# Fitting a helical minibinder to a Sulfurovum DUF4911 protein

This site on the DUF4911 domain-containing protein from Sulfurovum poses a mixed chemical problem. Its helices present leucine, isoleucine, methionine and phenylalanine side chains next to threonines, a histidine and several positive charges. A binder has to cover the greasy surface while leaving the polar groups with either a partner or access to water. Every structure and binding outcome here comes from computation, with nothing measured in the lab.

Target sequence: MPLLKEGNTDYLVIEYKGEEYQRFIALMKHLFQTTGIAAYSIYQGRDKERIQVFIQVDRMPLSEAQKRLSMITEKLKSRLPKRWKTLPSTSLPEAYNIVTLPYQKL

Starting 64-residue minibinder: SSSSEDDEDLERAFKIFREILERLRRNGIPITRENVKKLVAEVPDPEIRDLLEIFVEFYLAIGN

Computed backbone of the complex, before any changes:
Amino acid sequence: MPLLKEGNTDYLVIEYKGEEYQRFIALMKHLFQTTGIAAYSIYQGRDKERIQVFIQVDRMPLSEAQKRLSMITEKLKSRLPKRWKTLPSTSLPEAYNIVTLPYQKL
Amino acid sequence: SSSSEDDEDLERAFKIFREILERLRRNGIPITRENVKKLVAEVPDPEIRDLLEIFVEFYLAIGN
């Protein structure tokens, strides 16, 4: 699923992979509950330790999306220091800002 | 273990953050980084303050 349409996105995506995936899921649900955000979904891959979080946002350019993803994840990485991936990213060409299709909704 | 203590801190921070937002709303004060952080600074426990700053950034990045 491509995220960028003319350099803009309607989604922020956070992917986590690691043994602490259940803590990651709980933490994300806590954060969404705390902030009152309802326009999200959480998926688990065929690899049970791989979690995708999709957050629907007002359309924004790639640079703003990456800034917001950095705001969200910067301190969280110190608490769960495993593999984090955020999309969209300025480090990828536009054609590579794609998300693997979700497997199982949590 | 340490994960159990993190869960307790998260739950406590969750309740405090909701109270901060409710207090701002009740008093007609806009929910901005500056206004929220003033109330976060009043929280004595530094571990809870650190979690509240995570919630602030999460809220401002995607919440309204």
């Amino acid at each position: 699923m491509p995220l960028l349409k003319e350099g803009n996105t309607d989604y922020l995506v956070i992917e986590y992979k690691g043994e602490e995936y259940q803590r990651f899921i709980a933490l994300m649900k806590h954060l969404f509950q705390t902030t009152g955000i309802a326009a999200y979904s959480i998926y688990q891959g065929r690899d049970k330790e791989r979690i995708q979080v999709f957050i629907q946002v007002d359309r924004m350019p790639l640079s703003e999306a990456q800034k917001r993803l950095s705001m969200i994840t910067e301190k969280l990485k110190s608490r769960l220091p495993k593999r984090w991936k955020t999309l969209p990213s300025t480090s990828l060409p536009e054609a590579y800002n794609i998300v693997t299709l979700p497997y199982q909704k949590l | 273990s340490s994960s159990s203590e993190d869960d307790e801190d998260l739950e406590r921070a969750f309740k405090i953050f909701r109270e901060i937002l409710e207090r701002l709303r009740r008093n007609g004060i806009p929910i901005t980084r500056e206004n929220v952080k003033k109330l976060v600074a009043e929280v004595p426990d530094p571990e809870i303050r650190d979690l509240l700053e995570i919630f602030v950034e999460f809220y401002l990045a995607i919440g309204n």

The binder initially meets the target with two helices. On helix 3, its I54, F55, F58, A61 and I62 cover a largely nonpolar surface that includes target L31, F32, I37, I72 and L76, while nearby acidic residues pair with target K75 and R79. Helix 1 runs along target R23, L27, H30, Q33 and T34. Each step is made on the best design so far and compared with it, and every replacement is in the binder.

## The middle of helix 3 and the face around target T34

Step 1 makes the replacement F58->I in helix 3, and the modelled interaction gets weaker. The binder's phenylalanine lies among target M28, L31, F32, T35 and I72, whereas the isoleucine variant cannot be placed reliably on the target. Isoleucine is also hydrophobic, so the likely problem is the lost reach and breadth of the ring. F58 stays.

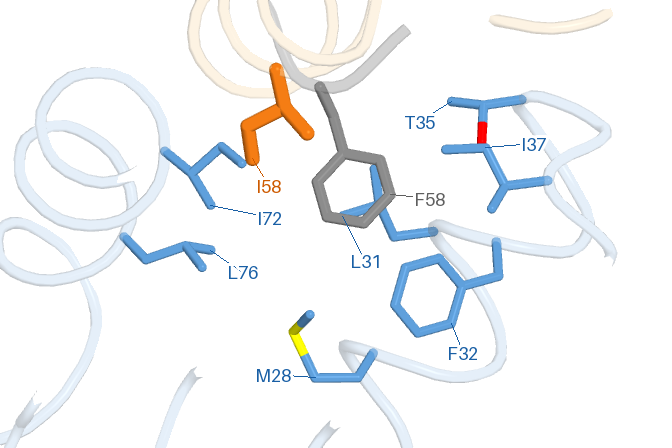
F58->I is shown with the old side chain in gray, the new one in orange, and target residues including M28, L31, F32, T35 and I72 in blue. In every panel, a dashed line is a polar contact in that particular model; only those that persist from model to model count as bonds in the text.

With F14->Y in step 2, computed binding goes up. The original helix 1 ring rests against target H30, Q33 and T34. Tyrosine keeps Q33 and T34, but the H30 contact drops out, as does the hydrogen bond from binder E11 to that histidine. A hydroxyl may suit this polar edge, although the contacts alone do not explain the gain. Y14 is carried forward.

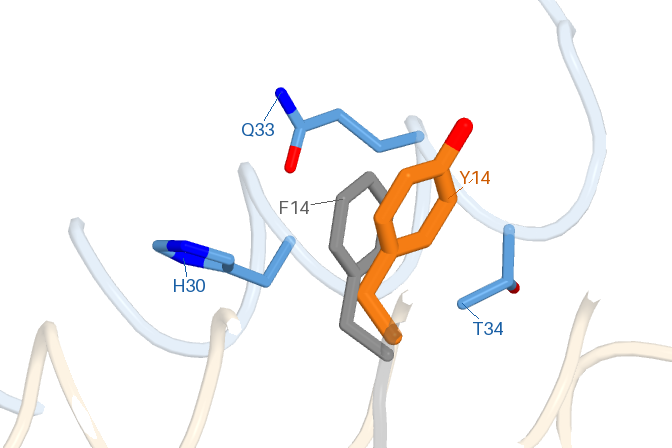
F14->Y is shown beside target H30, Q33 and T34.

Step 3 tries L21->K further along helix 1, which is predicted to be harmless but brings no clear gain. Leucine has no consistent contact with the target, while lysine donates a hydrogen bond to the backbone of target T34. Such a bond may be worth little where water can do the same job. The design keeps L21.

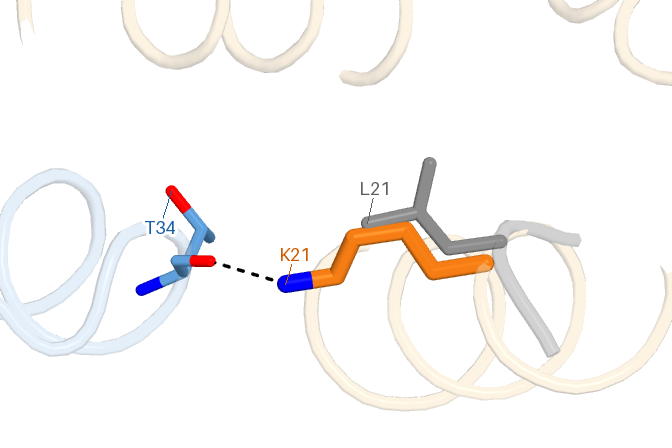
L21->K is shown near target T34.

## The end of helix 3 and the periphery

In step 4, L60->F on helix 3 lowers computed binding. The leucine only grazes target M71, and the larger ring finds no lasting partner on the target. So small a change in contacts does not readily account for the loss, and L60 is retained.

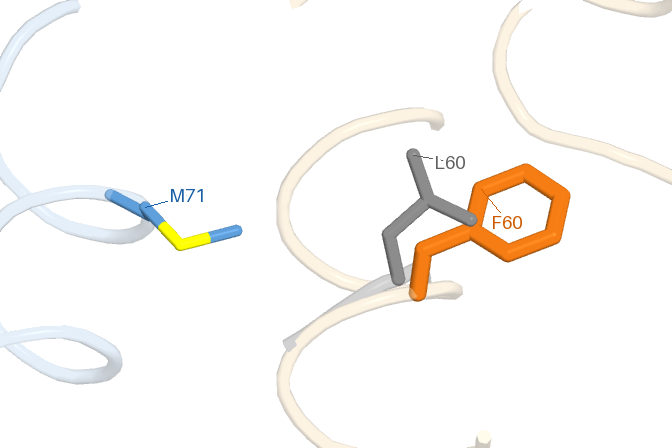
L60->F is shown near target M71.

Step 5 combines D6->E, I62->M and G63->L, and the modelled interaction gets stronger. On helix 1, the longer E6 keeps the salt bridge to target R23 and now also lies against that residue. At the end of helix 3, binder I62 touches target F32, I37 and I55, of which methionine keeps only I37 in this model. Binder G63 hardly reaches target T35 and I37, while leucine settles against T35. Binder F55 also picks up target H30.

Extra side-chain surface at both ends of the interface is a plausible explanation, but the credit cannot be divided among the replacements. All three are carried forward.

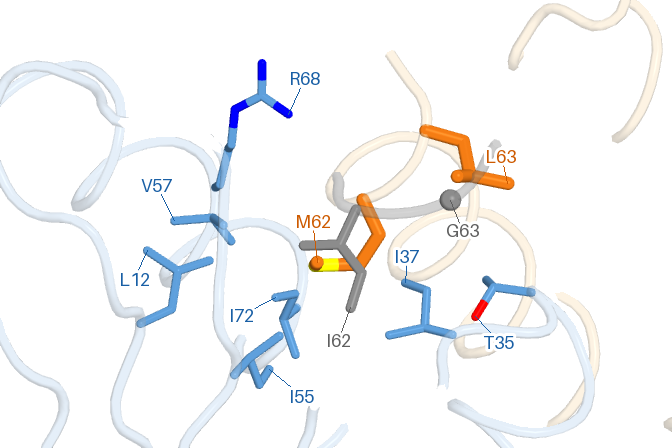
I62->M and G63->L are shown with target residues including T35, I37, I55 and I72.

Computed binding holds about level in step 6, with K38->R on helix 2. Neither side chain makes a persistent contact with the target, and the positive charge is conserved, so the interface probably sees little difference. K38 stays.

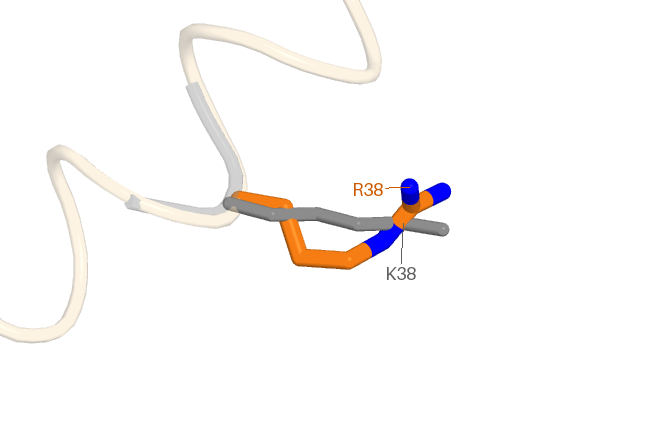
K38->R is shown with no target residue close enough to draw.

Step 7, R33->K on the same binder helix, is predicted to be harmful. The arginine just brushes target M71, and lysine loses even that. Arginine might help support the binder's own structure, but the contacts offer no convincing explanation. The binder keeps R33.

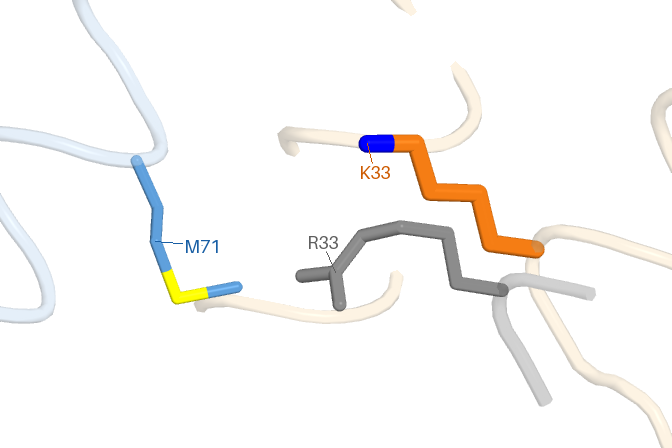
Binder R33->K is shown near target M71.

## Helix 1, from target R23 to T34

Step 8 shortens a helix 1 side chain with L10->V, and computed binding goes down. Valine touches target A26, L27 and H30, just as leucine does. Nearby, target R23 changes partners, with its salt bridge and side-chain contact passing from binder E6 to binder D7. The smaller residue may fill the space less well and shift the start of the helix. Valine is not kept.

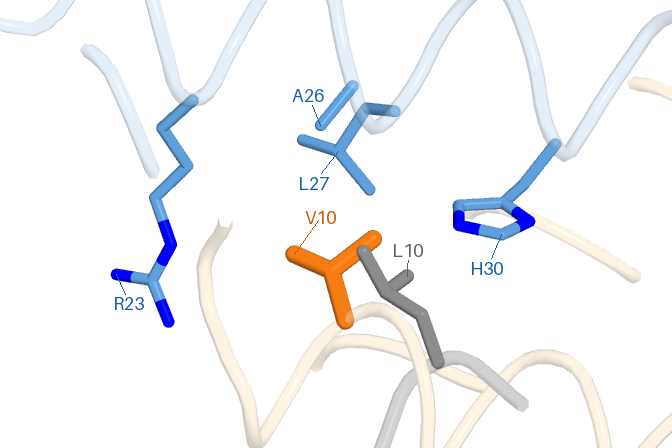
L10->V is shown with target R23, A26, L27 and H30.

At the same position, L10->I in step 9 strengthens the modelled interaction. Isoleucine trades leucine's contacts with target A26, L27 and H30 for one with target R23. That arginine also gains a salt bridge from binder D7 and a backbone hydrogen bond with binder S3, although binder E6 comes close to the like charge of target E20.

Valine and isoleucine both branch near the backbone and both bring in D7, so neither feature explains their opposite outcomes. Isoleucine's extra carbon may let the helix gather around R23 without displacing E6. I10 joins the best design so far.

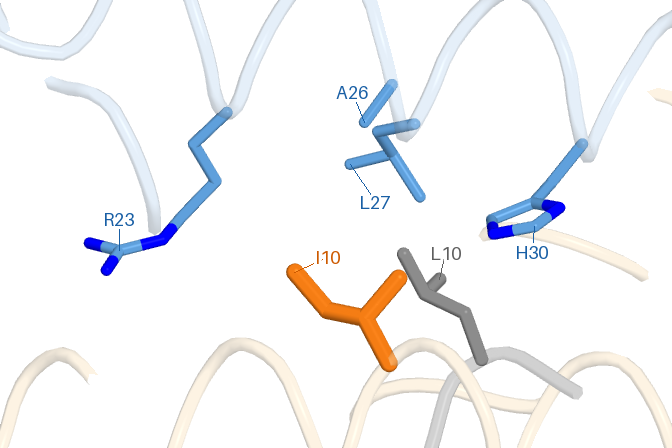
L10->I is shown with target R23, A26, L27 and H30.

Step 10 applies L21->K to this updated design, and the modelled interaction weakens. Leucine skims target T34, and lysine again bonds to its backbone. Elsewhere, binder I10 gains contact with target L27 and H30, while binder Y14 loses a hydrogen bond that it has by now formed with target Q33. This suggests that helix 1 sits differently, though no single contact can be blamed. L21 remains.

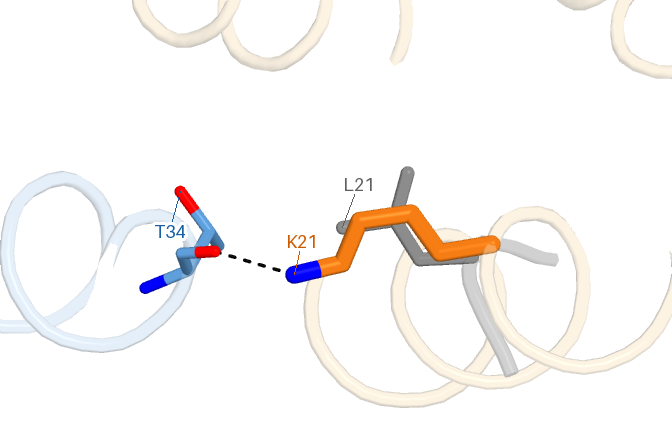
L21->K is shown beside target T34.

## The nonpolar patch and the flanks of helix 1

Step 11 changes helix 3 with E57->F, F58->H and M62->W, and computed binding drops sharply. Beforehand, binder E57 lightly touches target M71, binder F58 nestles against target L31, F32, T35 and I72, and binder M62 meets target I37 and I55. The variant has no trustworthy bound arrangement from which to read new contacts. Histidine may be too polar for the patch and tryptophan too bulky for its space, but the three replacements are not tested separately. None is kept.

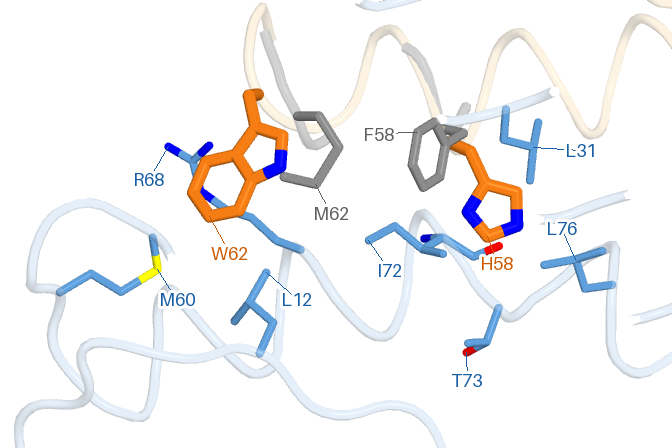
M62->W and F58->H are laid onto the earlier design's pose, with target residues including L12, L31, R68, I72 and L76.

R18->L on helix 1, in step 12, is predicted to be helpful. Arginine makes only glancing contact with target T34, whereas leucine sits against it, and binder L63 now reaches target I37 as well. Threonine carries a methyl group alongside its hydroxyl, so leucine plausibly extends the nonpolar cover that neighbouring binder rings already give T34. L18 is carried forward.

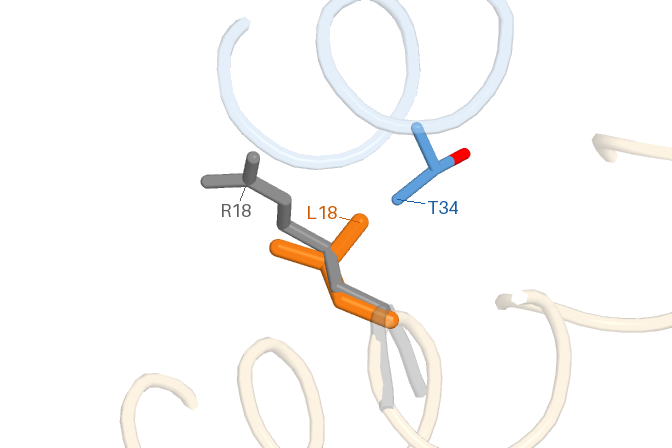
R18->L is shown beside target T34.

Step 13 reverses a helix 1 charge with E8->R, leaving the modelled interaction essentially unchanged. Neither residue engages the target consistently, which probably explains why so large a chemical change matters so little. E8 stays.

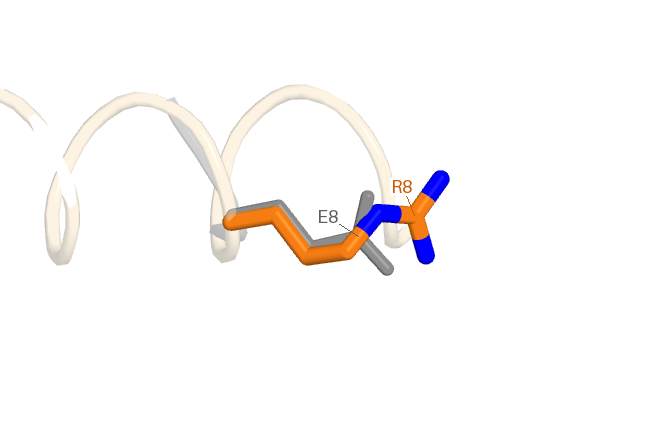
E8->R is shown without target residues, as none lies close enough.

In step 14, L21->K is made with L18 in place, and computed binding stays about the same. Once more, a faint leucine contact with target T34 gives way to a hydrogen bond to its backbone. That bond has now formed in three backgrounds without a predicted benefit, a reminder that a new hydrogen bond need not repay the cost of shedding water and fixing a flexible side chain. L21 is retained.

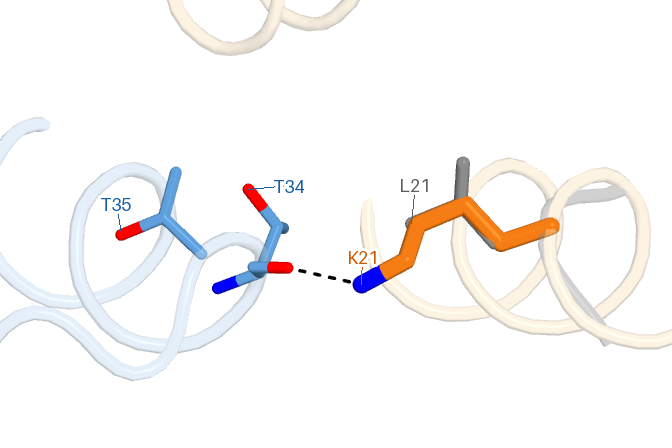
L21->K is shown with target T34 and T35.

## Helix 3 along target L31, K75 and R79

Step 15 introduces I54->D on helix 3, and the modelled interaction becomes far weaker. Isoleucine lies against target L31, L76, K75 and R79, while the aspartate variant yields no dependable placement. An acid can look attractive beside lysine and arginine, but their charges sit at the ends of long hydrocarbon stems. Aspartate probably removes the cover from those stems and puts a charge next to the leucines. I54 stays.

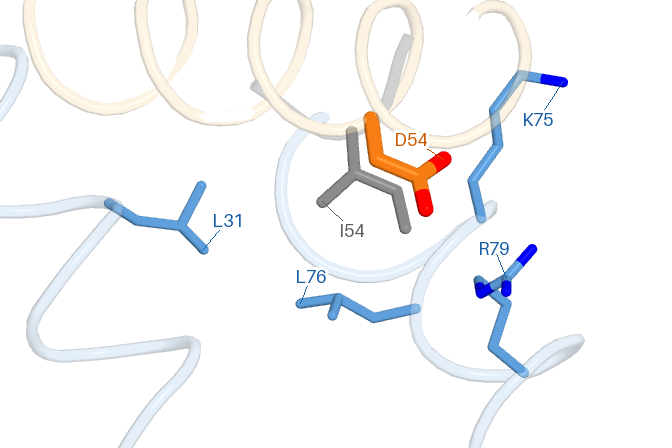
I54->D is laid onto the earlier design's pose, with target L31, K75, L76 and R79.

Together, D50->M, F58->A and L63->P in step 16 are predicted to be very harmful. In the best design so far, binder D50 scarcely meets target R79, binder F58 covers target L31, F32, T35 and I72, and binder L63 rests on target T35 and I37. The variant's position is too uncertain to assign contacts. Alanine would leave a gap where the ring sits, and proline could disrupt the end of helix 3, but their shares of the loss, and that of M50, are unknown. All three are dropped.

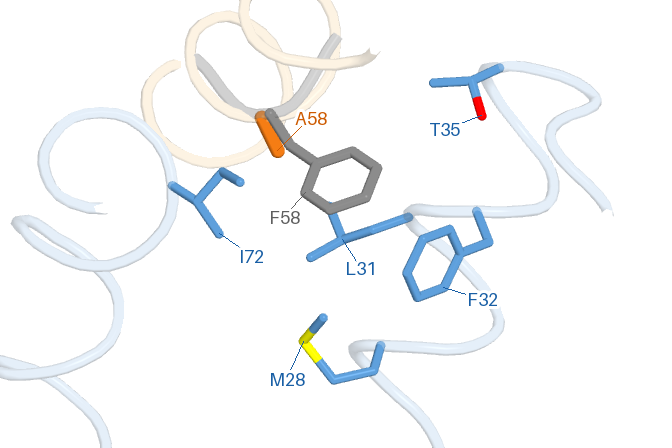
F58->A is laid onto the earlier design's pose, with target M28, L31, F32, T35 and I72.

Step 17 shortens a helix 3 acid with E57->D, and computed binding hardly moves. Glutamate only grazes target M71, while aspartate makes fuller contact with it and forms a salt bridge to target K75. Binder M62 also gains target I72. The added contacts bring no clear advantage, perhaps partly because water competes for ion pairs at the rim. The binder keeps E57.

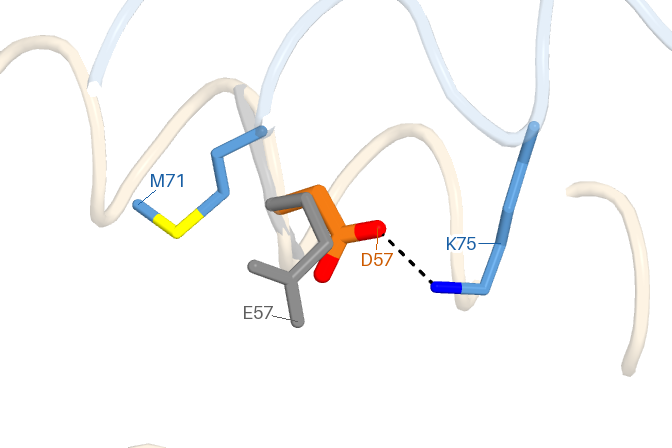
E57->D is shown with target M71 and K75.

With I54->T in step 18, computed binding goes down. Threonine still touches target L31, K75 and L76, but no longer R79. Helix 1 rearranges too: binder E6 loses a salt bridge to target R79, and binder S3 and Y14 lose hydrogen bonds to target R23 and Q33, respectively. In exchange, target R23 gains a backbone hydrogen bond with binder E6 and a salt bridge with binder D9, and binder I10 meets target L27.

Taken with the aspartate result, this suggests that position 54 needs nonpolar bulk, with a small neutral residue less damaging than a charged one. I54 is retained.

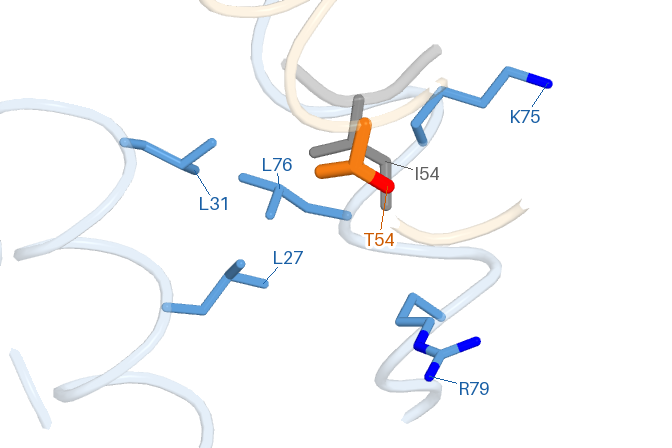
I54->T is shown with target L27, L31, K75, L76 and R79.

## The polar edge at target Q33

Step 19 makes the replacement Y14->F, which is predicted to be harmless, with no clear gain. Both rings lie against target H30, Q33 and T34. Phenylalanine gives up the hydrogen bond to Q33, while binder S3 gains one to target R23. The advantage of tyrosine in step 2 therefore seems to depend on the surrounding sequence. Y14 stays in the design.

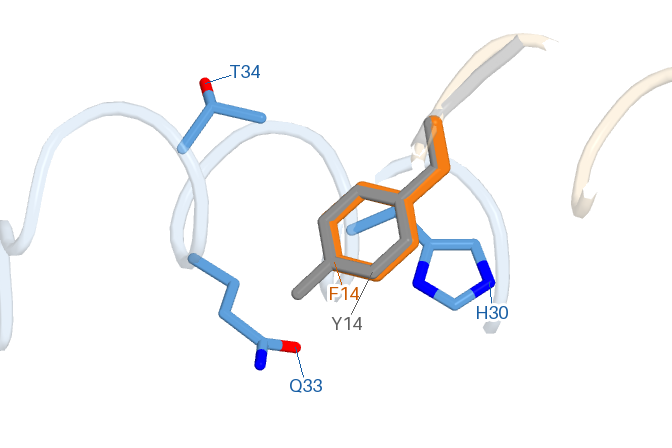
Y14->F is shown beside target H30, Q33 and T34.

## The interface as a whole

The best design overall is the one from step 12, carrying D6->E, L10->I, F14->Y, R18->L, I62->M and G63->L. Its modelled interaction is far stronger than that of the starting design, and its interface is predicted with confidence.

Final sequence: SSSSEEDEDIERAYKIFLEILERLRRNGIPITRENVKKLVAEVPDPEIRDLLEIFVEFYLAMLN

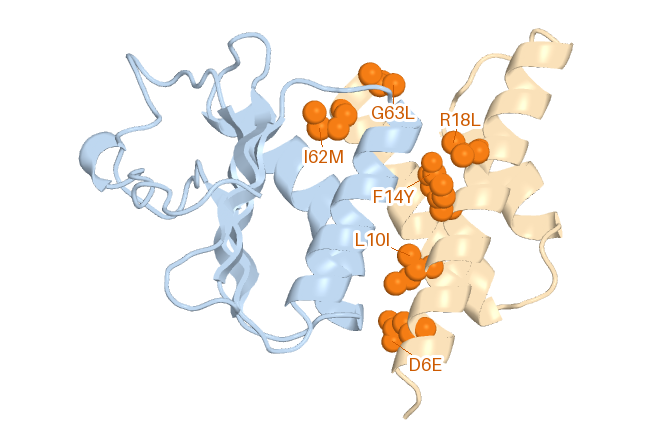
The whole final complex is shown with the target in pale blue, the binder in pale orange, and side chains that differ from the start as orange spheres.

The predictions favor a hydrophobic centre on helix 3, with isoleucine at binder position 54 against target L31, L76, K75 and R79, and phenylalanine at 58 against target L31, F32, T35 and I72. Binder F55, Y59 and A61 extend this surface, though they are never varied. Binder M62 and L63 continue it over target I37 and are favored as a set with E6.

On helix 1, the predictions favor an aromatic ring at position 14 and leucine at 18 around target T34. Near target R23, they prefer isoleucine at binder position 10 to leucine or valine. Acidic residues complete the modelled rim, with binder D7 pairing with target R23 and binder E6 and E47 with target R79.

The main things to avoid, by these predictions, are a small polar or charged residue at binder position 54 and loss of the phenyl ring at 58. Phenylalanine at 60 and lysine at 33 are also disfavored, while the extra polar bonds from lysine at 21 or aspartate at 57 bring no predicted gain. Keep the nonpolar centre well filled, and judge each added rim contact by how the whole interface responds.